Q: The target is a heavy metal transporter from Mycoplasmatota, possibly just one domain of it: MKLIKYKMTGLTCEGCTCGHCGQPILIYLKCMDGILKVTPDFEEDMVLIEYDQDVISPKAIVDLVKNRGYSIDEI

The starting binder is a nanobody, numbered sequentially like the target: QVQLQESGGGLVQAGGSLRLSCAASGTFSRILYMGWYRQAPGKERELVAGINSNGDAAYADSVKGRFTISRDNAKNTVYLQMNSLKPEDTAVYYCAVDVLPDSSGYRLQNYWGQGTQVTVSS

Structure prediction before any mutation:
């Protein structure tokens, strides 16, 4: 199990720090094998992910998020 | 390659129920994610529900308490039981799966079903 932090654009709706626009990607990630915990920070557009490195890689997580139309960068 | 076979859509009266199915077949090492999305005319595709191989599920707020996602790992099949249907549930429903084609963990492949129409009359 490892921790990784990403900057993820689109977690908040434009013009506010509410998390409505990010709920779809957060739900998706929570339902993925190898993702153990997803902790968003809506004010900073960041997400902390606990993952099982034997199941899924940081590269795969980036690809998954991009395929759903969100921007993501490892910090 | 992976093929998705969707079924279970149709026309139903408000308050009614439908059960959607999506069976995945083909060549892959592991199915990491199975879920359902929907798209109403003139709207963007939206998440409905997802489920992992352990049965951990999550739902969009609009369907919580009415829809139940489940998964049969032996059949590589995901189901969506839709109860208490409302006209606003009318949409094309899409099955989505993410697979590992091999054990590397680096090459995920995403597949979408062709979509099945669900129409809820008032």
């Amino acid at each position: 199990m490892k921790l990784i932090k990403y900057k993820m654009t689109g977690l908040t709706c434009e013009g506010c720090t509410c998390g409505h626009c990010g709920q779809p990607i957060l739900i998706y990630l929570k339902c993925m094998d190898g993702i153990l915990k997803v902790t968003p920070d809506f004010e900073e557009d960041m997400v902390l992910i606990e993952y099982d490195q034997d199941v899924i890689s940081p590269k795969a997580i980036v690809d998954l998020v991009k395929n759903r139309g969100y921007s993501i960068d490892e910090i | 390659q992976v093929q998705l076979q969707e079924s279970g859509g149709g026309l139903v009266q408000a308050g009614g129920s439908l059960r959607l199915s999506c069976a995945a077949s083909g060549t892959f090492s592991r199915i990491l994610y199975m879920g359902w999305y929907r798209q109403a005319p003139g709207k963007e595709r939206e998440l409905v529900a997802g489920i992992n191989s352990n049965g951990d599920a999550a739902y969009a707020d609009s369907v919580k308490g009415r829809f139940t996602i489940s998964r049969d790992n032996a059949k590589n099949t995901v189901y969506l039981q839709m109860n208490s249907l409302k006209p606003e549930d009318t949409a094309v429903y899409y099955c989505a799966v993410d697979v590992l084609p091999d054990s590397s963990g680096y090459r995920l492949q995403n597949y979408w079903g062709q979509g099945t129409q669900v129409t809820v009359s008032s």

A: Every structure and outcome here is a computed prediction, with no binding measurements behind it.

Q: The first candidate puts alanine in place of the binder's Leu32, glycine in place of Tyr33 and methionine in place of Asn110. On the target, the leucine touches Met32 and Asp33, the tyrosine covers Tyr28, Cys31 and Met32, and the asparagine grazes Asn67 and Arg68. Would binding be weaker or stronger?

A: Weaker, by prediction, so the start remains the working design. Met110 rests against the target's Asn67 and Arg68, but Ala32 and Gly33 offer only backbone hydrogen bonds. The lost packing probably outweighs the gain.

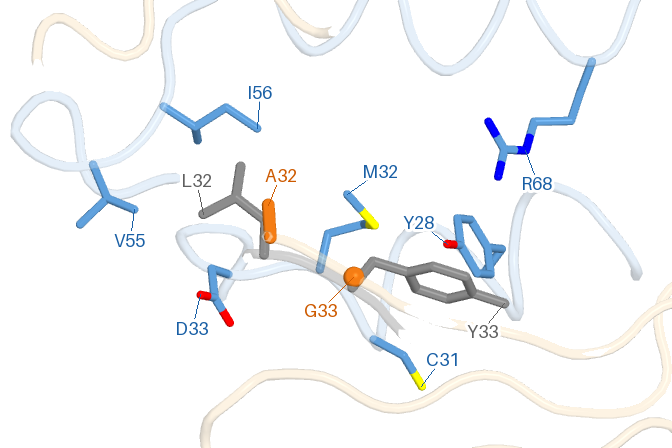
Alanine in place of Leu32 and glycine in place of Tyr33 near target Tyr28 and Met32, with old side chains gray, new ones orange and target residues blue. Only one of the repeated predictions is pictured each time, with dashes for its possible hydrogen bonds; only those that persist from model to model count as bonds in the text.

Q: Should I expect a boost from leucine in place of Gly105 and glutamate in place of Tyr106? The glycine skims the target around Val55, and the tyrosine leans on its Ser57.

A: Yes, a boost is predicted, and this becomes the working design. Leu105 meets the target's Asp54 and Val55 and hydrogen-bonds to Ser57 through its backbone, while Glu106 lies against Lys59. Added packing and complementary charge may both help.

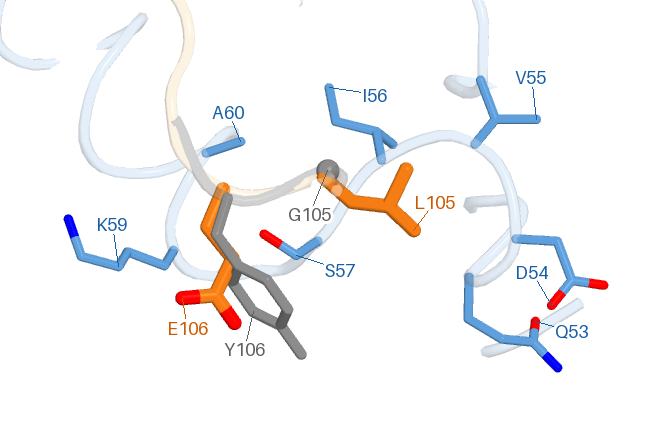
Leucine in place of Gly105 and glutamate in place of Tyr106, near target Val55, Ser57 and Lys59.

Q: The binder's Asp98 hydrogen-bonds to target Tyr28 and forms a salt bridge with Arg68, while Tyr33 covers the patch around target Cys31. Will the target be bound less tightly with valine in place of each?

A: Yes, far less tightly in the model. Val33 keeps the same partners, but Val98 merely touches target Tyr28. Losing the aspartate's hydrogen bond and charge pairing is the likelier cause.

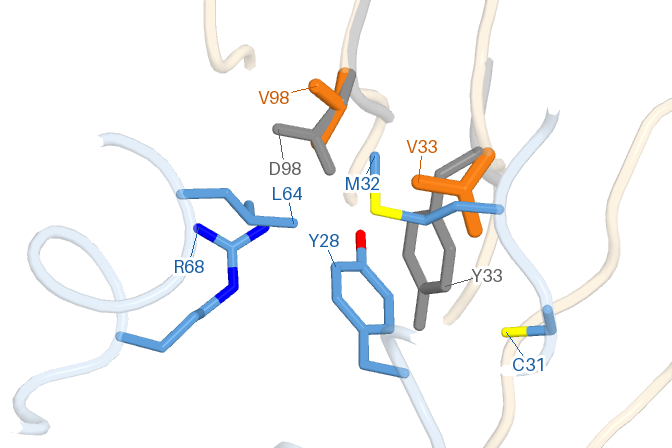
Valine in place of both Tyr33 and Asp98, near target Tyr28, Cys31 and Arg68.

Q: Take methionine in place of Asp98, the partner of target Tyr28 and Arg68, and alanine in place of Leu108, which contacts target Ala60 and Leu64. Does this bind more tightly than the working design?

A: No, predicted binding is much weaker. Met98 reaches the target's Leu64 but makes neither polar link, and Ala108 has no lasting contact. The missing carboxylate is again a suspect.

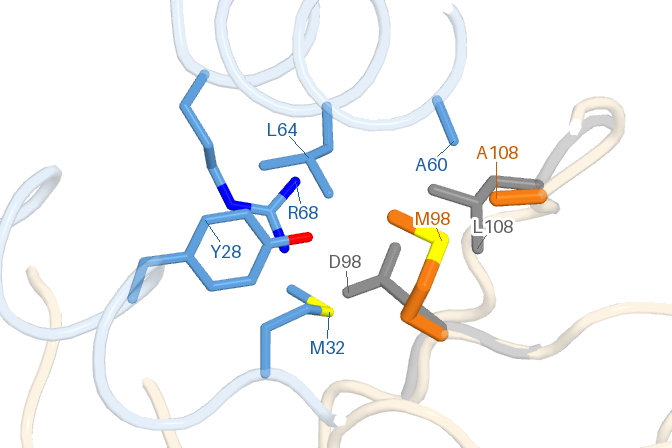
Methionine in place of Asp98 and alanine in place of Leu108, near target Tyr28, Leu64 and Arg68.

Q: How is the interaction altered by methionine in place of Gly50 and arginine in place of Leu100? The originals only brush the target's Cys31 and Val55, respectively.

A: It is predicted to be greatly diminished. The binder has no reliable placement, so contacts cannot explain why. Position 50 may lack room for a long side chain.

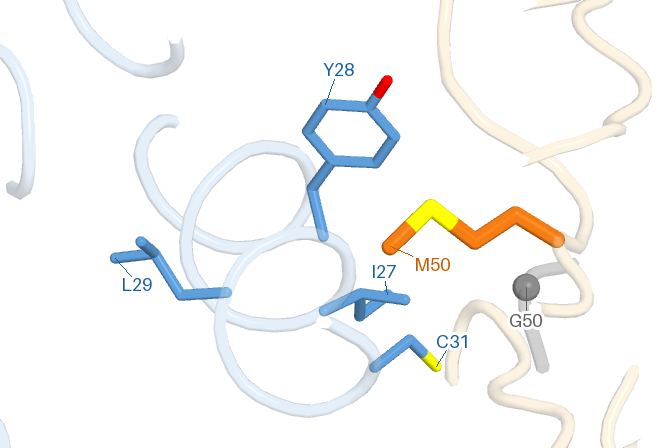
Methionine in place of Gly50, near target Ile27, Tyr28 and Cys31.

Q: Next comes methionine in place of Ile31, which grazes target Asp33, and isoleucine in place of Leu32, which lies against target Met32 and Asp33. Weaker or stronger?

A: Weaker is the prediction. Both keep their contacts, but the binder's Arg30 loses its salt bridge to target Asp33 and gains a hydrogen bond to the Val55 backbone. A shift in the binder's loop may be responsible.

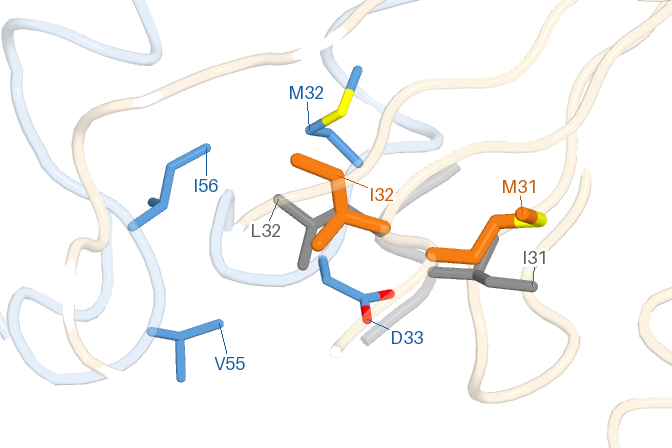
Methionine in place of Ile31 and isoleucine in place of Leu32, near target Met32 and Asp33.

Q: Should I expect a boost from tryptophan in place of Ala58 and arginine in place of Leu105? The alanine sits on target Ile27, the leucine on Asp54 and Val55.

A: No, expect a steep decline. Trp58 still meets Ile27 and Arg105 adds hydrogen bonds to the target's backbone, although the binder's Leu108 leaves target Ala60. These contacts do not explain so large a drop.

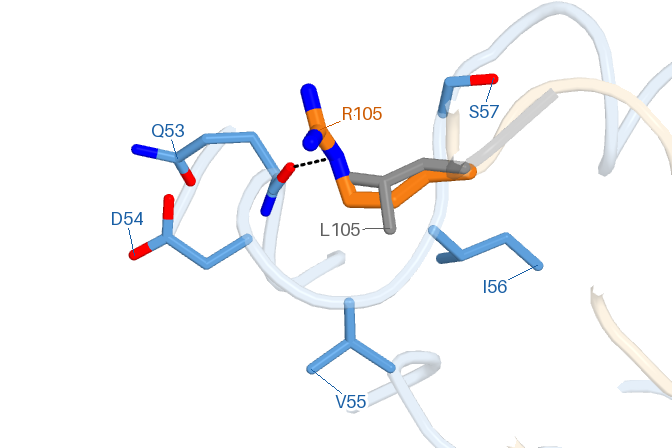
Arginine in place of Leu105, beside the target stretch from Gln53 to Ser57.

Q: The binder's Arg30 pairs with target Asp33 and touches Val55, while Leu32 contacts target Met32 and Asp33. Will binding be looser with serine in place of Arg30 and isoleucine in place of Leu32?

A: Yes, looser as modelled. Ile32 preserves the leucine's contacts, but Ser30 finds no stable partner. The lost salt bridge is a plausible cause, though the isoleucine could contribute.

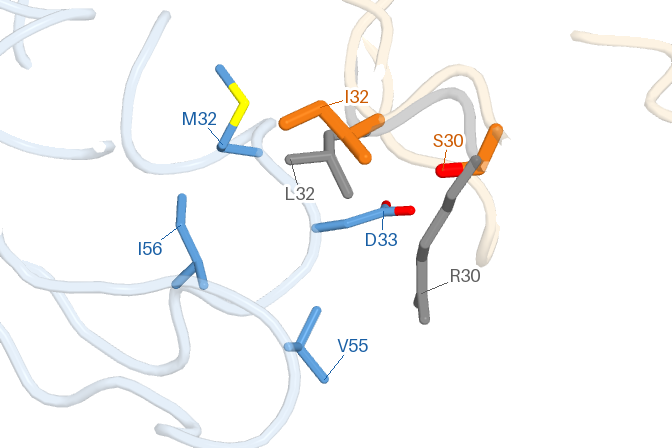
Serine in place of Arg30 and isoleucine in place of Leu32, near target Asp33 and Val55.

Q: Does the binder hold more tightly with phenylalanine in place of Leu108 and aspartate in place of Asn110? The leucine contacts target Ala60 and Leu64, and the asparagine now hydrogen-bonds to Asn67.

A: Yes, tighter binding is predicted, and both substitutions join the working design. Phe108 spreads over the target's Asp63, Leu64 and Asn67, and Asp110 keeps the hydrogen bond. Its negative charge may suit the nearby target Arg68, but neither substitution is tested alone.

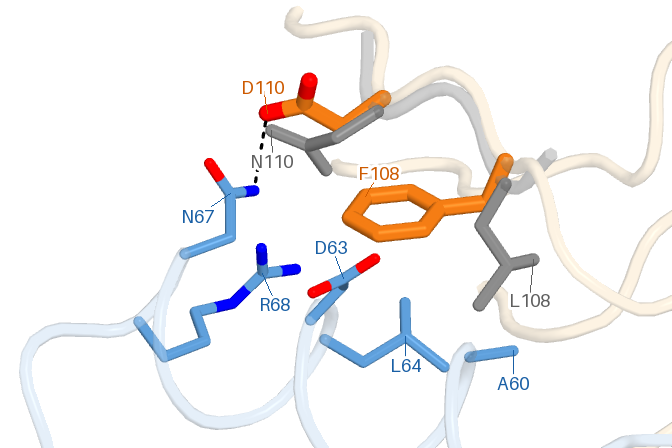
Phenylalanine in place of Leu108 and aspartate in place of Asn110, near target Leu64, Asn67 and Arg68.

Q: What happens to the interaction with threonine in place of Asn52 and tyrosine in place of Ala58? The originals rest on the target's Cys31 and Ile27, respectively.

A: The computed interaction is sharply diminished, with no trustworthy binding geometry. Tryptophan at 58 also accompanies a large drop, so a big ring may crowd that site.

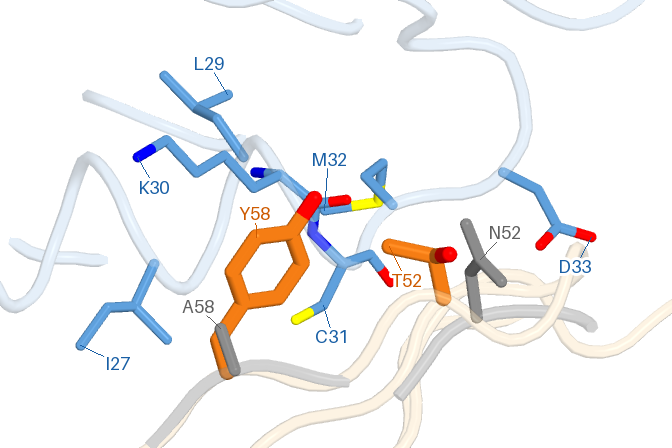
Threonine in place of Asn52 and tyrosine in place of Ala58, overlaid on the working design's pose near target Ile27 and Cys31.

Q: Consider arginine in place of Gly50, which skims target Cys31, and tryptophan in place of Phe108, which covers target Asp63, Leu64 and Asn67. Would that bind more weakly or more strongly?

A: Far more weakly, by prediction, and the binder's placement is uncertain. This echoes the methionine candidate at position 50 and suggests crowding, although the tryptophan may share the blame.

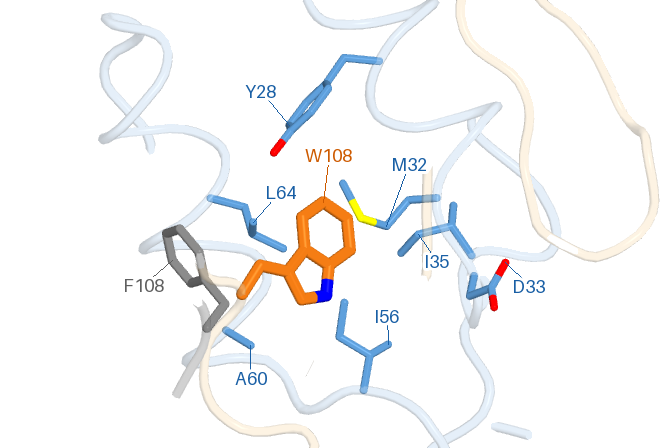
Tryptophan in place of Phe108, overlaid on the working design's pose near target Ala60 and Leu64.

Q: Should I expect a boost from histidine in place of Ile31, glutamate in place of Leu32 and histidine in place of Ser53? The isoleucine grazes target Asp33, the other two hydrogen-bond to it, and the leucine also touches target Met32.

A: No, expect a large decline. No dependable complex emerges, but an acid beside the target's Asp33 could repel it, and histidine may not fit where serine does.

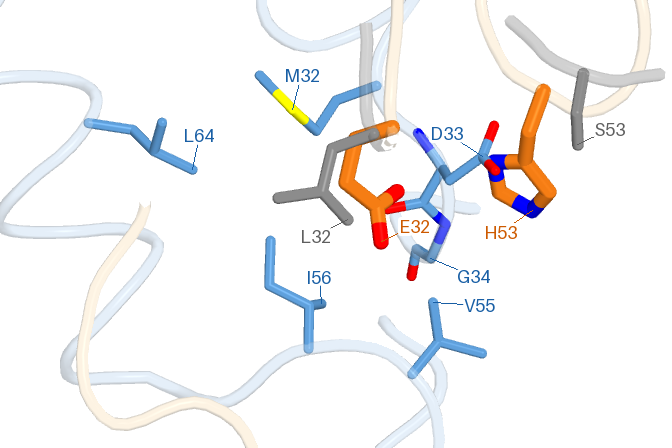
Glutamate in place of Leu32 and histidine in place of Ser53, overlaid on the working design's pose near target Met32 and Asp33.

Q: Now take phenylalanine in place of Tyr33, and glycine in place of both Leu105 and Phe108. On the target, the tyrosine covers Tyr28, Cys31 and Met32, the leucine spans Asp54 to Ser57, and Phe108 lies over Asp63, Leu64 and Asn67. Will the target be bound less tightly?

A: No, more tightly in the model, making this the working design. Phe33 stays on the target's Tyr28 and Cys31, while the backbones of Gly105 and Gly108 hydrogen-bond to its Ser57 and Asp63. The binder's Glu106 leaves target Lys59. Glycine may let the loop settle more comfortably, though the credit cannot be divided.

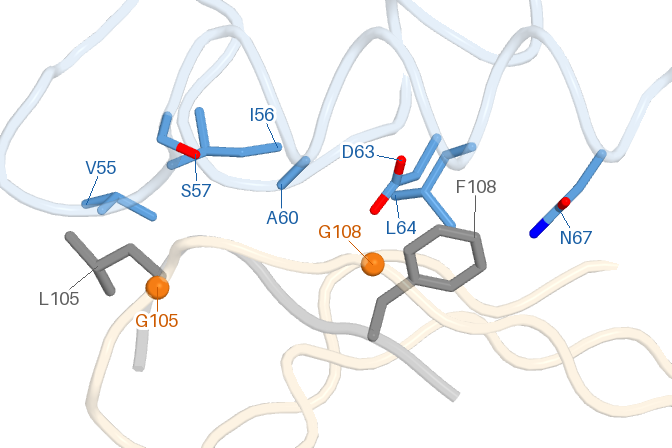
Glycine in place of both Leu105 and Phe108, near target Ser57, Asp63 and Leu64.

Q: Is binding tighter with serine in place of Tyr59, tyrosine in place of Leu100 and phenylalanine in place of Gly108? Tyr59 hardly reaches target Ile27, Leu100 brushes target Val55 and Ala60, and the glycine bonds to Asp63.

A: No, predicted binding is essentially unchanged, so the working design stays. Tyr100 hydrogen-bonds to the target's Val55 backbone, Ser59 remains peripheral, and Phe108 trades the backbone bond for packing. Gains and losses may cancel.

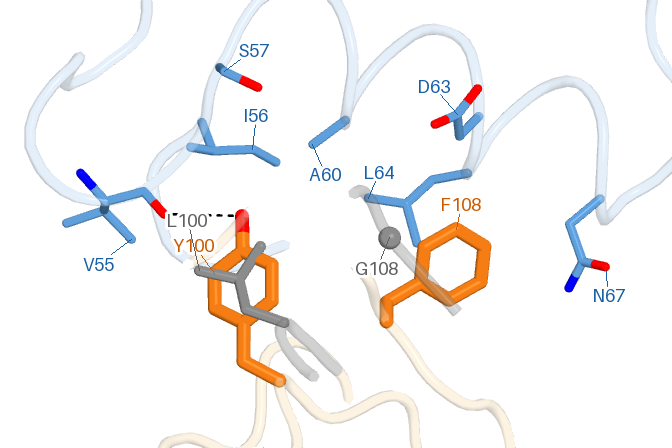
Tyrosine in place of Leu100 and phenylalanine in place of Gly108, near target Val55, Asp63 and Leu64.

Q: How does the interaction change with threonine in place of Ile51, leucine in place of Ala58 and glutamine in place of Asp110? The first two lightly touch target Cys31, the alanine also Ile27, while the aspartate bonds to Asn67 and now forms a salt bridge with Arg68.

A: It is predicted to be diminished. Leu58 gains packing on the target's Ile27, Lys30 and Cys31, but Gln110 offers Arg68 only a neutral hydrogen bond. That may be the cost, along with backbone bonds lost by the binder's Asn52 and Gly108.

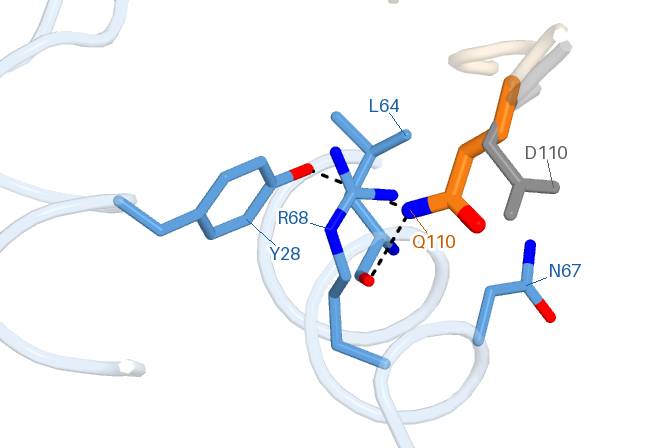
Glutamine in place of Asp110, near target Asn67 and Arg68.

Q: What about threonine in place of Ser53, leucine in place of Gly108 and tyrosine in place of Asp110? The serine bonds to target Asp33, the glycine to Asp63, and the aspartate to Asn67 and Arg68. Weaker or stronger?

A: Weaker, as computed. Thr53 keeps its bonds, Leu108 contacts target Ala60 and Leu64, and Tyr110 hydrogen-bonds to target Asp63 and Leu64. These apparently fail to repay the lost salt bridge and the glycine's backbone bond.

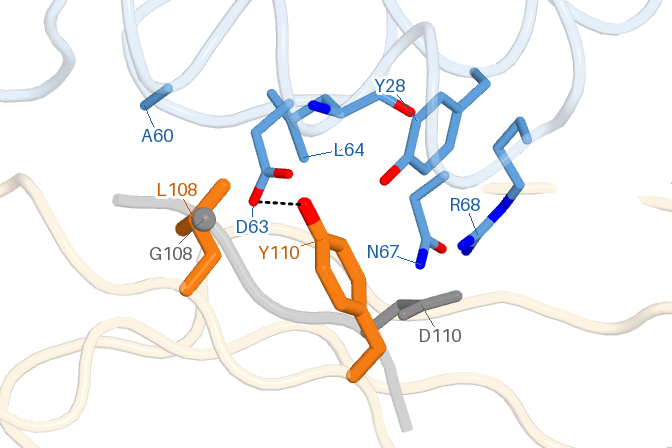
Leucine in place of Gly108 and tyrosine in place of Asp110, near target Asp63, Leu64 and Arg68.

Q: Should I expect a boost from asparagine in place of Arg30, threonine in place of Ala58 and glutamate in place of Asp110? The arginine pairs with target Asp33, the alanine skims Ile27 and Cys31, and the aspartate holds Asn67 and Arg68.

A: No, expect a large decline. Thr58 settles against target Ile27 and Cys31, and Glu110 keeps the Arg68 salt bridge without the Asn67 hydrogen bond. Asn30 makes no persistent contact, so losing the arginine probably matters.

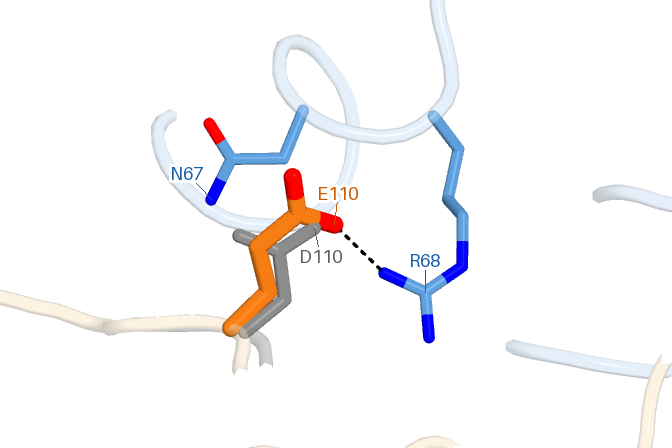
Glutamate in place of Asp110, near target Asn67 and Arg68.

Q: Which design comes out best overall?

A: It carries phenylalanine in place of Tyr33, glutamate in place of Tyr106, glycine in place of Leu108 and aspartate in place of Asn110, with position 105 back to glycine. It is predicted to bind far better than the start: QVQLQESGGGLVQAGGSLRLSCAASGTFSRILFMGWYRQAPGKERELVAGINSNGDAAYADSVKGRFTISRDNAKNTVYLQMNSLKPEDTAVYYCAVDVLPDSSGERGQDYWGQGTQVTVSS

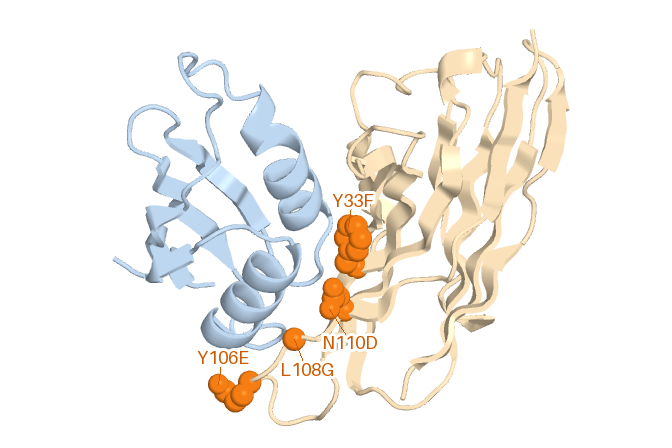
The final complex, with the target pale blue, the binder pale orange and side chains that differ from the start as orange spheres.

Q: What does this target want from a binder?

A: The predictions favor charge pairing at two sites. The target's Asp33 takes a salt bridge from the binder's Arg30 and hydrogen bonds from Ser53 and the Leu32 backbone. The target's Arg68 pairs with the binder's Asp98 and Asp110, short acids that also hydrogen-bond to target Tyr28 and Asn67, respectively.

For packing, they favor an aromatic ring at binder position 33 over target Tyr28 and Cys31. The binder's Asn52 supports it at Cys31, while framework Leu47 covers target Pro24 and Ile27, and framework Tyr37 and Trp112 contact Arg68. Binder positions 105 and 108 need no bulk, since glycines there can bond through the backbone.

They disfavor removing the charges at binder positions 30, 98 and 110, stripping the side chains from 32 and 33, or placing an acid beside the target's Asp33. Long side chains at binder position 50 and large rings at 58 also look risky, though all of these inferences rest on substitutions made in combination.